Reshaping a nanobody against the LeuA allosteric domain

The target is a Gordonia protein containing the allosteric (dimerisation) domain of 2-isopropylmalate synthase, LeuA: MHTSNLTPAFFSRTADLPSGLREEAHALSTEELTERSSPAERGIRLHSWATSPADGDRLACRATIVVDNHDHRVEARATGQLGALTAMLYDVGAGVEIHRFHQRREGDEFITILLCGNDYDEWWAVGSGADGDEASRNALIAGANLLPR

The starting binder is a nanobody of 125 residues: QVQLQESGGGLVQAGGSLRLSCTTSGFTFSDNILSWFRQAPGEEREFVGAILWDIPVADYADSVEGRFTISRDNAKNTFYLQMNSLKTEDTAVYYCARLRTDSGWGDSVGNIDVWGQGTQVTVSS

Computed backbone of the complex, before any changes:
Amino acid sequence: MHTSNLTPAFFSRTADLPSGLREEAHALSTEELTERSSPAERGIRLHSWATSPADGDRLACRATIVVDNHDHRVEARATGQLGALTAMLYDVGAGVEIHRFHQRREGDEFITILLCGNDYDEWWAVGSGADGDEASRNALIAGANLLPR
Amino acid sequence: QVQLQESGGGLVQAGGSLRLSCTTSGFTFSDNILSWFRQAPGEEREFVGAILWDIPVADYADSVEGRFTISRDNAKNTFYLQMNSLKTEDTAVYYCARLRTDSGWGDSVGNIDVWGQGTQVTVSS
């Protein structure tokens, strides 16, 4: 469980963010920022994640993605984890395009901020983790939950 | 071993354009982020922009956004920095850099594990 009153990376780092995101971050409450950084407990969740080397420069990724309380076991091969998870999300009908990417380290945590879009809308999504990949996976899942399907 | 080599620097008039190249070798391309930094005389190295390896998504410093574009050519293992509307303030040595995969984003010198040798860009008035 994340504490909702961390000195938020958004407020302490606003000057380092893209201008559109800076304006939106100033308008959001701490509760709203926390919601953007946490996947909904229903809707779309990343239940498991595993990687292994594949041929050449590729990575074989396996996951269970929960969509509307239904488990989907998915696999993808890509050159990185965001590419793999993006493909998996398209496979389960929750496709998201990444339009902008920003990542910061705050102490021992990584914060990924993604401008996520689809045919219907565009939103900033935030995720955190112990390393950059975890933060980015969490941000992408948050983006999938913010965008209409 | 990972190696980065910049090229394409030179002298250009203000308002002009220049394209830098960063040729890569020895990369395992999983989870790599490539960044451009620059260093003017007497200054610290400054983040210019970065691109994700596996998704064509880039981020830029405010001072260059809208003027500079990072792109890649997978067939040539090459990343580019297209610099337009150049200003005298853009005069610097430009470095291609690789982010350590466990460090976060490439906008901090401390997060970089491999640097190129640099290429000089000089913008005259």
């Amino acid at each position: 469980m994340h504490t909702s009153n961390l000195t938020p990376a958004f407020f302490s780092r606003t000057a380092d963010l893209p201008s559109g995101l800076r304006e939106e971050a100033h308008a959001l409450s701490t509760e709203e920022l926390t919601e953007r950084s946490s996947p909904a407990e229903r809707g779309i969740r990343l239940h498991s994640w595993a990687t292994s080397p594949a041929d050449g420069d590729r990575l074989a990724c396996r996951a269970t993605i929960v969509v509307d309380n239904h488990d989907h076991r998915v696999e993808a091969r890509a050159t990185g984890q965001l590419g793999a998870l993006t493909a998996m999300l398209y496979d389960v009908g929750a496709g998201v395009e990444i339009h902008r990417f920003h990542q910061r380290r705050e102490g021992d945590e990584f914060i990924t901020i993604l401008l996520c879009g689809n045919d219907y809308d565009e939103w900033w999504a935030v995720g955190s983790g112990a390393d950059g990949d975890e933060a980015s996976r969490n941000a992408l899942i948050a983006g999938a939950n913010l965008l209409p399907r | 071993q990972v190696q980065l080599q910049e090229s394409g620097g030179g002298l250009v008039q203000a308002g002009g354009s220049l394209r830098l190249s960063c040729t890569t070798s020895g990369f395992t391309f999983s989870d790599n982020i490539l960044s451009w930094f620059r260093q003017a005389p007497g200054e610290e190295r400054e983040f210019v922009g970065a691109i994700l390896w596996d998704i064509p998504v880039a981020d830029y410093a405010d001072s260059v956004e809208g003027r500079f574009t990072i792109s890649r050519d997978n067939a040539k293992n090459t990343f580019y920095l297209q610099m337009n509307s150049l200003k005298t303030e853009d005069t610097a040595v430009y470095y291609c850099a690789r982010l350590r995969t466990d460090s976060g984003w490439g906008d901090s010198v401390g997060n970089i594990d491999v640097w190129g040798q640099g290429t000089q860009v000089t913008v005259s008035s």

The site centres on a target strand running from I98 to R105, where hydrophobic side chains mix with arginines and other polar residues. Around it lie a loop at T79 and G80 leading into a helix at Q81 to G83, another strand at F110 to T112, and a helical stretch around G132. Numbering is sequential along each chain and follows no antibody scheme.

Every structure and binding outcome here comes from computation, not experiment. Each round is compared with the reference, the best design so far.

Round 1 makes the change S30G in the binder's first recognition loop, CDR1, and the variant is predicted to bind better. The starting design cannot be placed reliably on the target, whereas this one settles with G30 grazing target T79. So light a contact explains little, though glycine may let the loop bend more comfortably. S30G enters the reference.

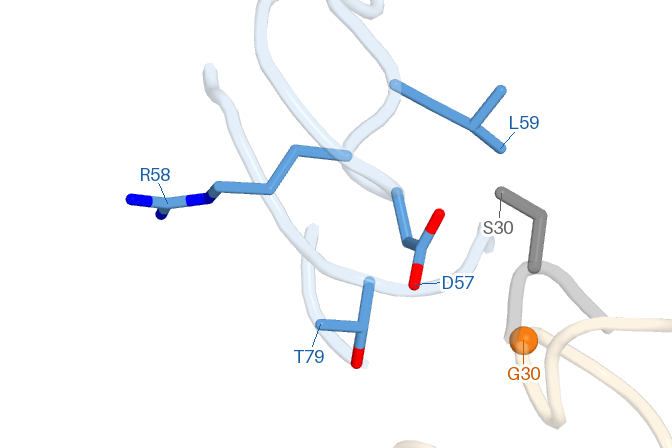
S30G near target D57 and T79, with the old side chain in gray, the new one in orange and target residues in blue. Throughout, dashed lines are the polar contacts of just the one model drawn; some don't hold up in repeat predictions, and the text doesn't count them.

Round 2 pairs I55N in CDR2 with G104Y in CDR3, and predicted binding is far worse. In the reference, I55 rests against target L82, G83 and I98, while G104 skims target Q103 and F110. The variant has no dependable placement. Lost hydrophobic contact or added bulk could be responsible, and both changes are dropped.

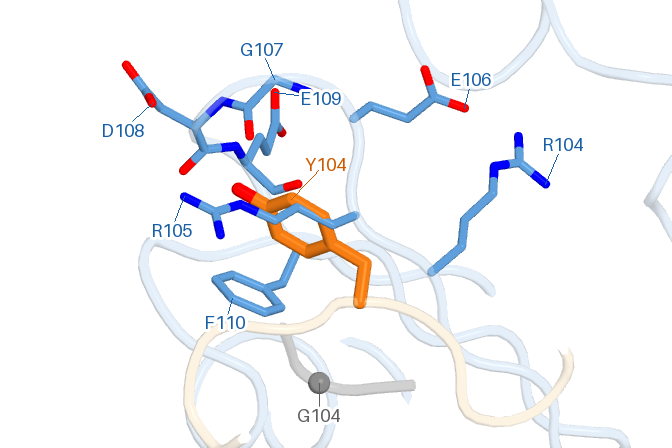
G104Y, laid onto the earlier design's pose, beside target R104 through F110.

Round 3 brings W105D and G106Y to CDR3, and the pair is predicted to bind far better. W105 lay along target H102 to R104 and hydrogen-bonded to the Q103 backbone; D105 bonds to the backbone of target R105 instead. Where G106 had no lasting contact, Y106 presses against target F101 and Q103 and hydrogen-bonds to the Q103 backbone and R104. Binder D59 moves its salt bridge from target R100 to R104, which binder D107 also engages, and binder V57 leaves R100. Tyrosine may take over the tryptophan's role, but the credit cannot be divided. Both changes are kept.

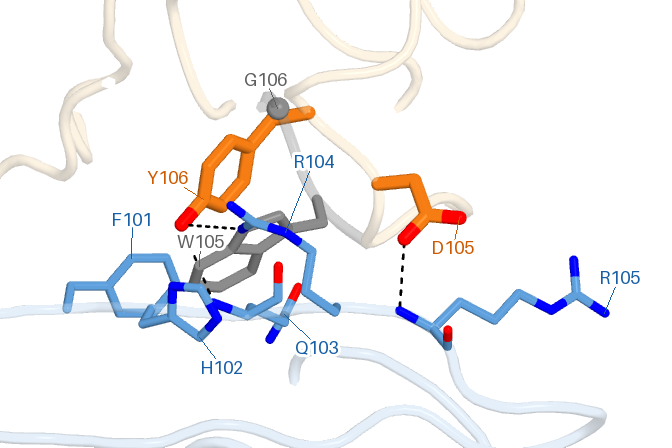
W105D and G106Y along target F101 to R105.

Round 4 tries G30K, which is predicted to bind worse. G30 brushes target D57, T79 and G80, but lysine finds no steady partner, and binder D59 and Y106 lose their links to target R104. With serine and lysine both behind glycine, this spot seems to prefer a small, flexible residue. G30 stays.

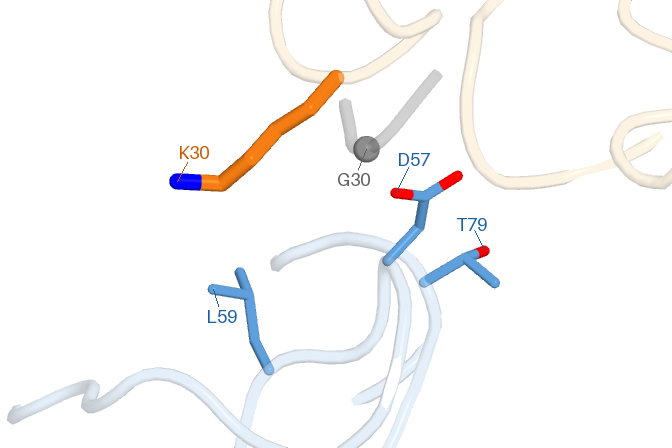
G30K near target D57, L59 and T79.

In round 5, I55A gives far worse predicted binding. Alanine loses the isoleucine's contacts with target L82, G83 and I98, probably because it is too short to reach this hydrophobic patch. Binder V57 regains target R100, but the same two links to target R104 disappear. The reference keeps I55.

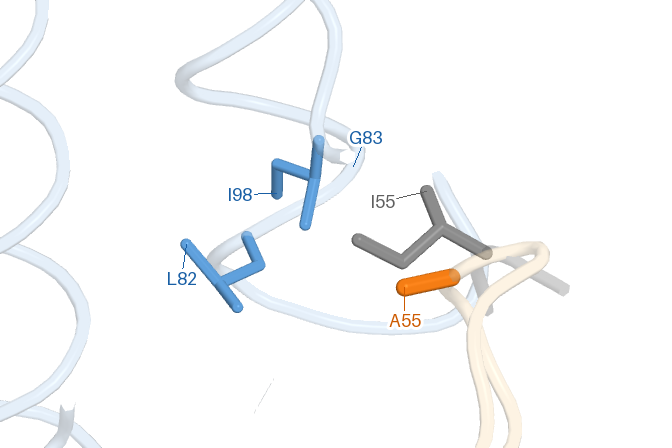
I55A with target L82, G83 and I98.

Round 6 combines D54Y and A58Y in CDR2, and the result is predicted to bind far worse. D54 sits against target T79 and G80 and hydrogen-bonds to the G83 backbone, while A58 only grazes target R100 and F101. With two tyrosines, no convincing complex emerges. Either ring might crowd the interface, and neither is kept.

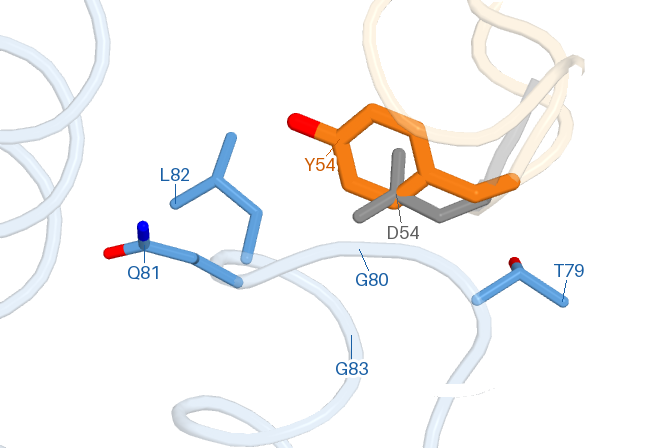
D54Y beside target T79 to G83.

Round 7 makes I33E in CDR1, and the variant is predicted to bind far worse. I33 lies against the ring of target F101, and with glutamate the binder's position becomes uncertain. The likely cost is burying a charge against a nonpolar surface, so the reference retains I33.

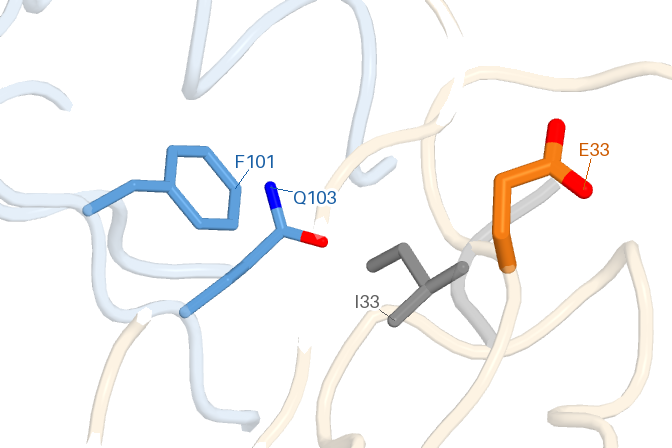
I33E with target F101 and Q103.

Round 8 joins D54R with Y106D, and modelled binding is far worse. The changes remove both the aspartate at the start of the target helix and the ring against target F101 and Q103, leaving no trustworthy placement. Either loss could matter, and the reference stands.

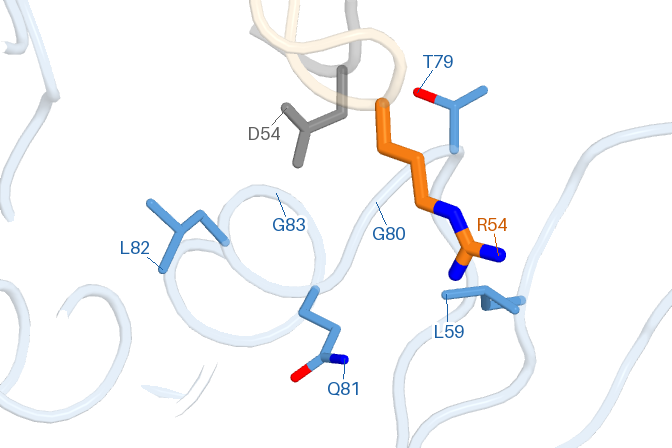
D54R near target L59 and T79 to G83.

Round 9 tests D59S, which is predicted to bind about as well as the reference. D59 contacts target H102 and forms a salt bridge with R104; serine instead hydrogen-bonds to the backbone of target F101. Binder Y106 trades its hydrogen bonds for one to target H102, while binder V57 and D102 pick up target R100 and R105, respectively. The exchanges appear to cancel, and D59 remains.

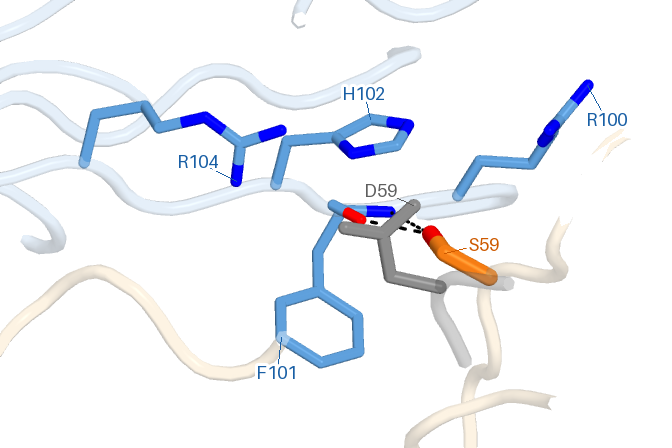
D59S with target R100, F101, H102 and R104.

Round 10 introduces G104H, and predicted binding is better. Glycine only skimmed the surface, whereas histidine nestles among target Q103, R104, F110, I111 and G132, hydrogen-bonding to Q103, T112 and the I111 backbone. A ring that can both donate and accept hydrogen bonds plausibly suits this partly polar niche. Binder D59 and Y106 lose some polar links, while V57 and D59 gain contact with target R100 and F101, respectively. H104 joins the reference.

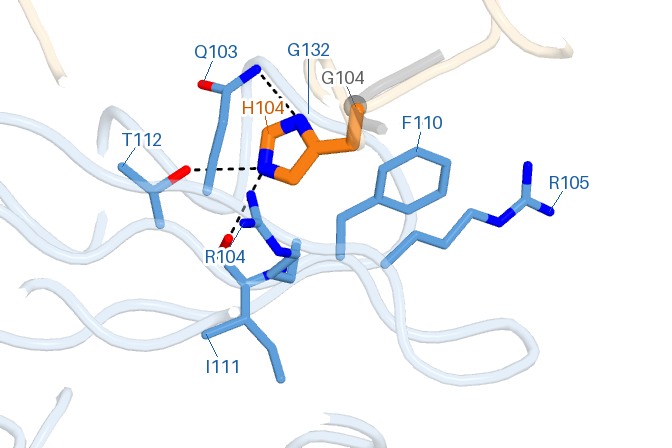
G104H among target Q103, R104, F110, I111, T112 and G132.

With I51L in CDR2, round 11 is predicted to bind far worse. I51 has only glancing contact with target F101, yet the leucine variant cannot be positioned with confidence. The contacts do not explain this; isoleucine's branching may help support the loop. The change is discarded.

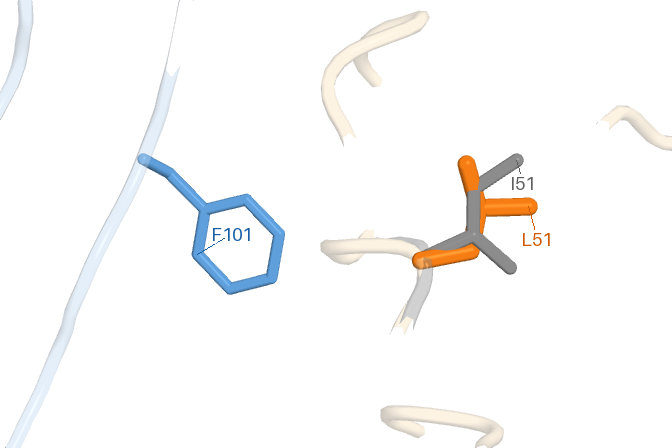
I51L, laid onto the earlier design's pose, near target F101.

Round 12 couples P56G with D59E, and this design is predicted to bind better. Neither residue at binder position 56 holds a target contact. D59 touched target F101 and hydrogen-bonded to H102; the longer E59 lies against R100 and F101, forming a salt bridge with the first and a hydrogen bond to the backbone of the second. Binder I55 slips away from target G83. Extra reach, a freer loop or both may help, and both changes carry forward.

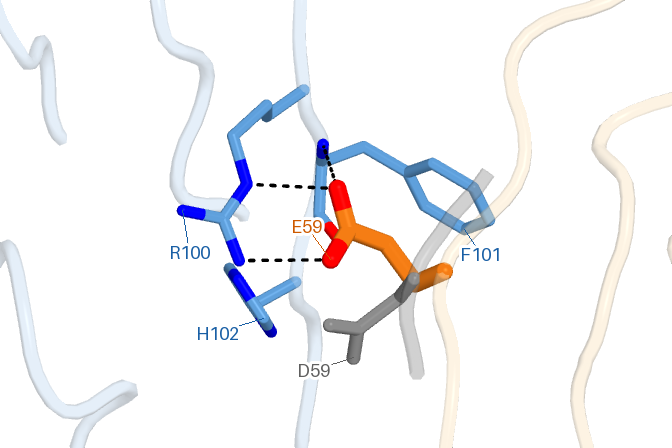
D59E beside target R100, F101 and H102.

Round 13 takes I55N alone, and it is predicted to bind worse. Isoleucine leans on target L82 and I98, while asparagine scarcely reaches I98, although binder D54 gains a backbone hydrogen bond to target T79. Alongside the alanine result, this suggests that both size and hydrophobicity count. I55 is retained.

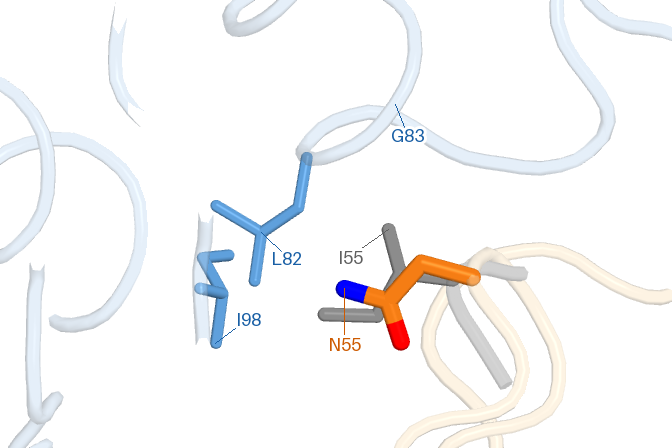
I55N with target L82, G83 and I98.

Round 14 applies D54Y and V57Y, for far worse predicted binding. D54 hydrogen-bonds to target T79 and the backbone of G80 and G83, and V57 fits against target I98, R100 and F101. The variant finds no reliable arrangement, perhaps because these close fits leave little room for rings. The reference is unchanged.

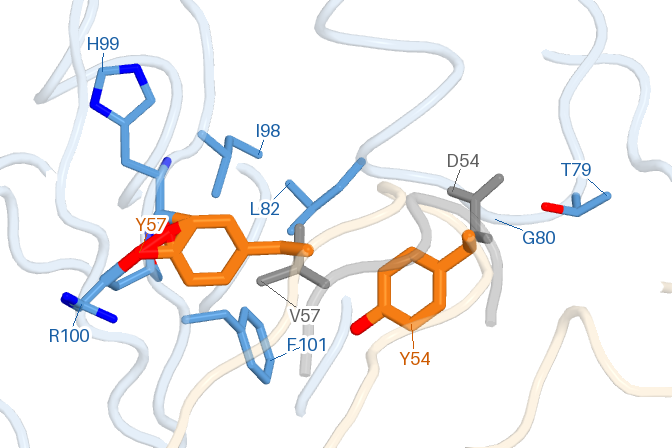
D54Y and V57Y with target T79, G80, L82 and I98 to F101.

Round 15 makes H104Q and D105W, which together are predicted to bind far worse. Q104 keeps target Q103 and G132 and adds hydrogen bonds to D133 and S136, but gives up the histidine's hold on F110 to T112. W105 rests on target R104 and R105 without the aspartate's bond to the R105 backbone, and binder V57 gains target H99. The losses seem to outweigh the gains, and neither change is kept.

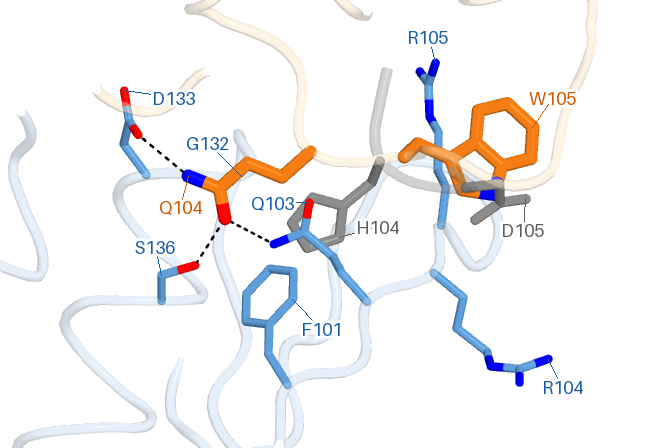
H104Q and D105W with target Q103 to R105, G132, D133 and S136.

The best design is the reference from round 12, predicted to bind far better than the start. It carries S30G, P56G, D59E, G104H, W105D and G106Y: QVQLQESGGGLVQAGGSLRLSCTTSGFTFGDNILSWFRQAPGEEREFVGAILWDIGVAEYADSVEGRFTISRDNAKNTFYLQMNSLKTEDTAVYYCARLRTDSHDYDSVGNIDVWGQGTQVTVSS

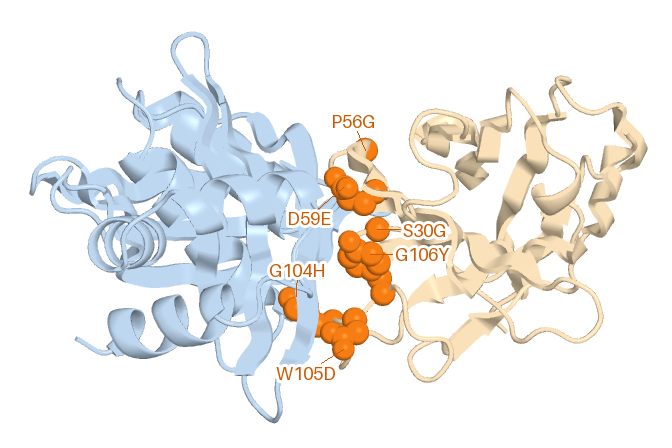
The final complex, with the target in pale blue, the binder in pale orange and side chains that differ from the start as orange spheres.

The predictions favor a binder that covers the target's hydrophobic residues and hydrogen-bonds to its exposed backbone. In CDR2, that means nonpolar L52, I55 and V57 over target L82, I98 and F101, and a compact D54 at the start of the helix, although D54 is only ever replaced alongside another change. Binder E59 and framework E65 pair with target R100, though position 59 seems tolerant of different polar side chains.

In CDR3, the predictions favor histidine at 104, reaching from target Q103 to T112, and the combination of aspartate at 105 and tyrosine at 106 along the central strand. Elsewhere they prefer glycine at binder position 30 and isoleucine at 33 and 51. They argue against lysine at 30, glutamate at 33, leucine at 51 and a short or polar residue at 55, and, less certainly because those changes come in pairs, against bulky side chains at 54, 57 and 58.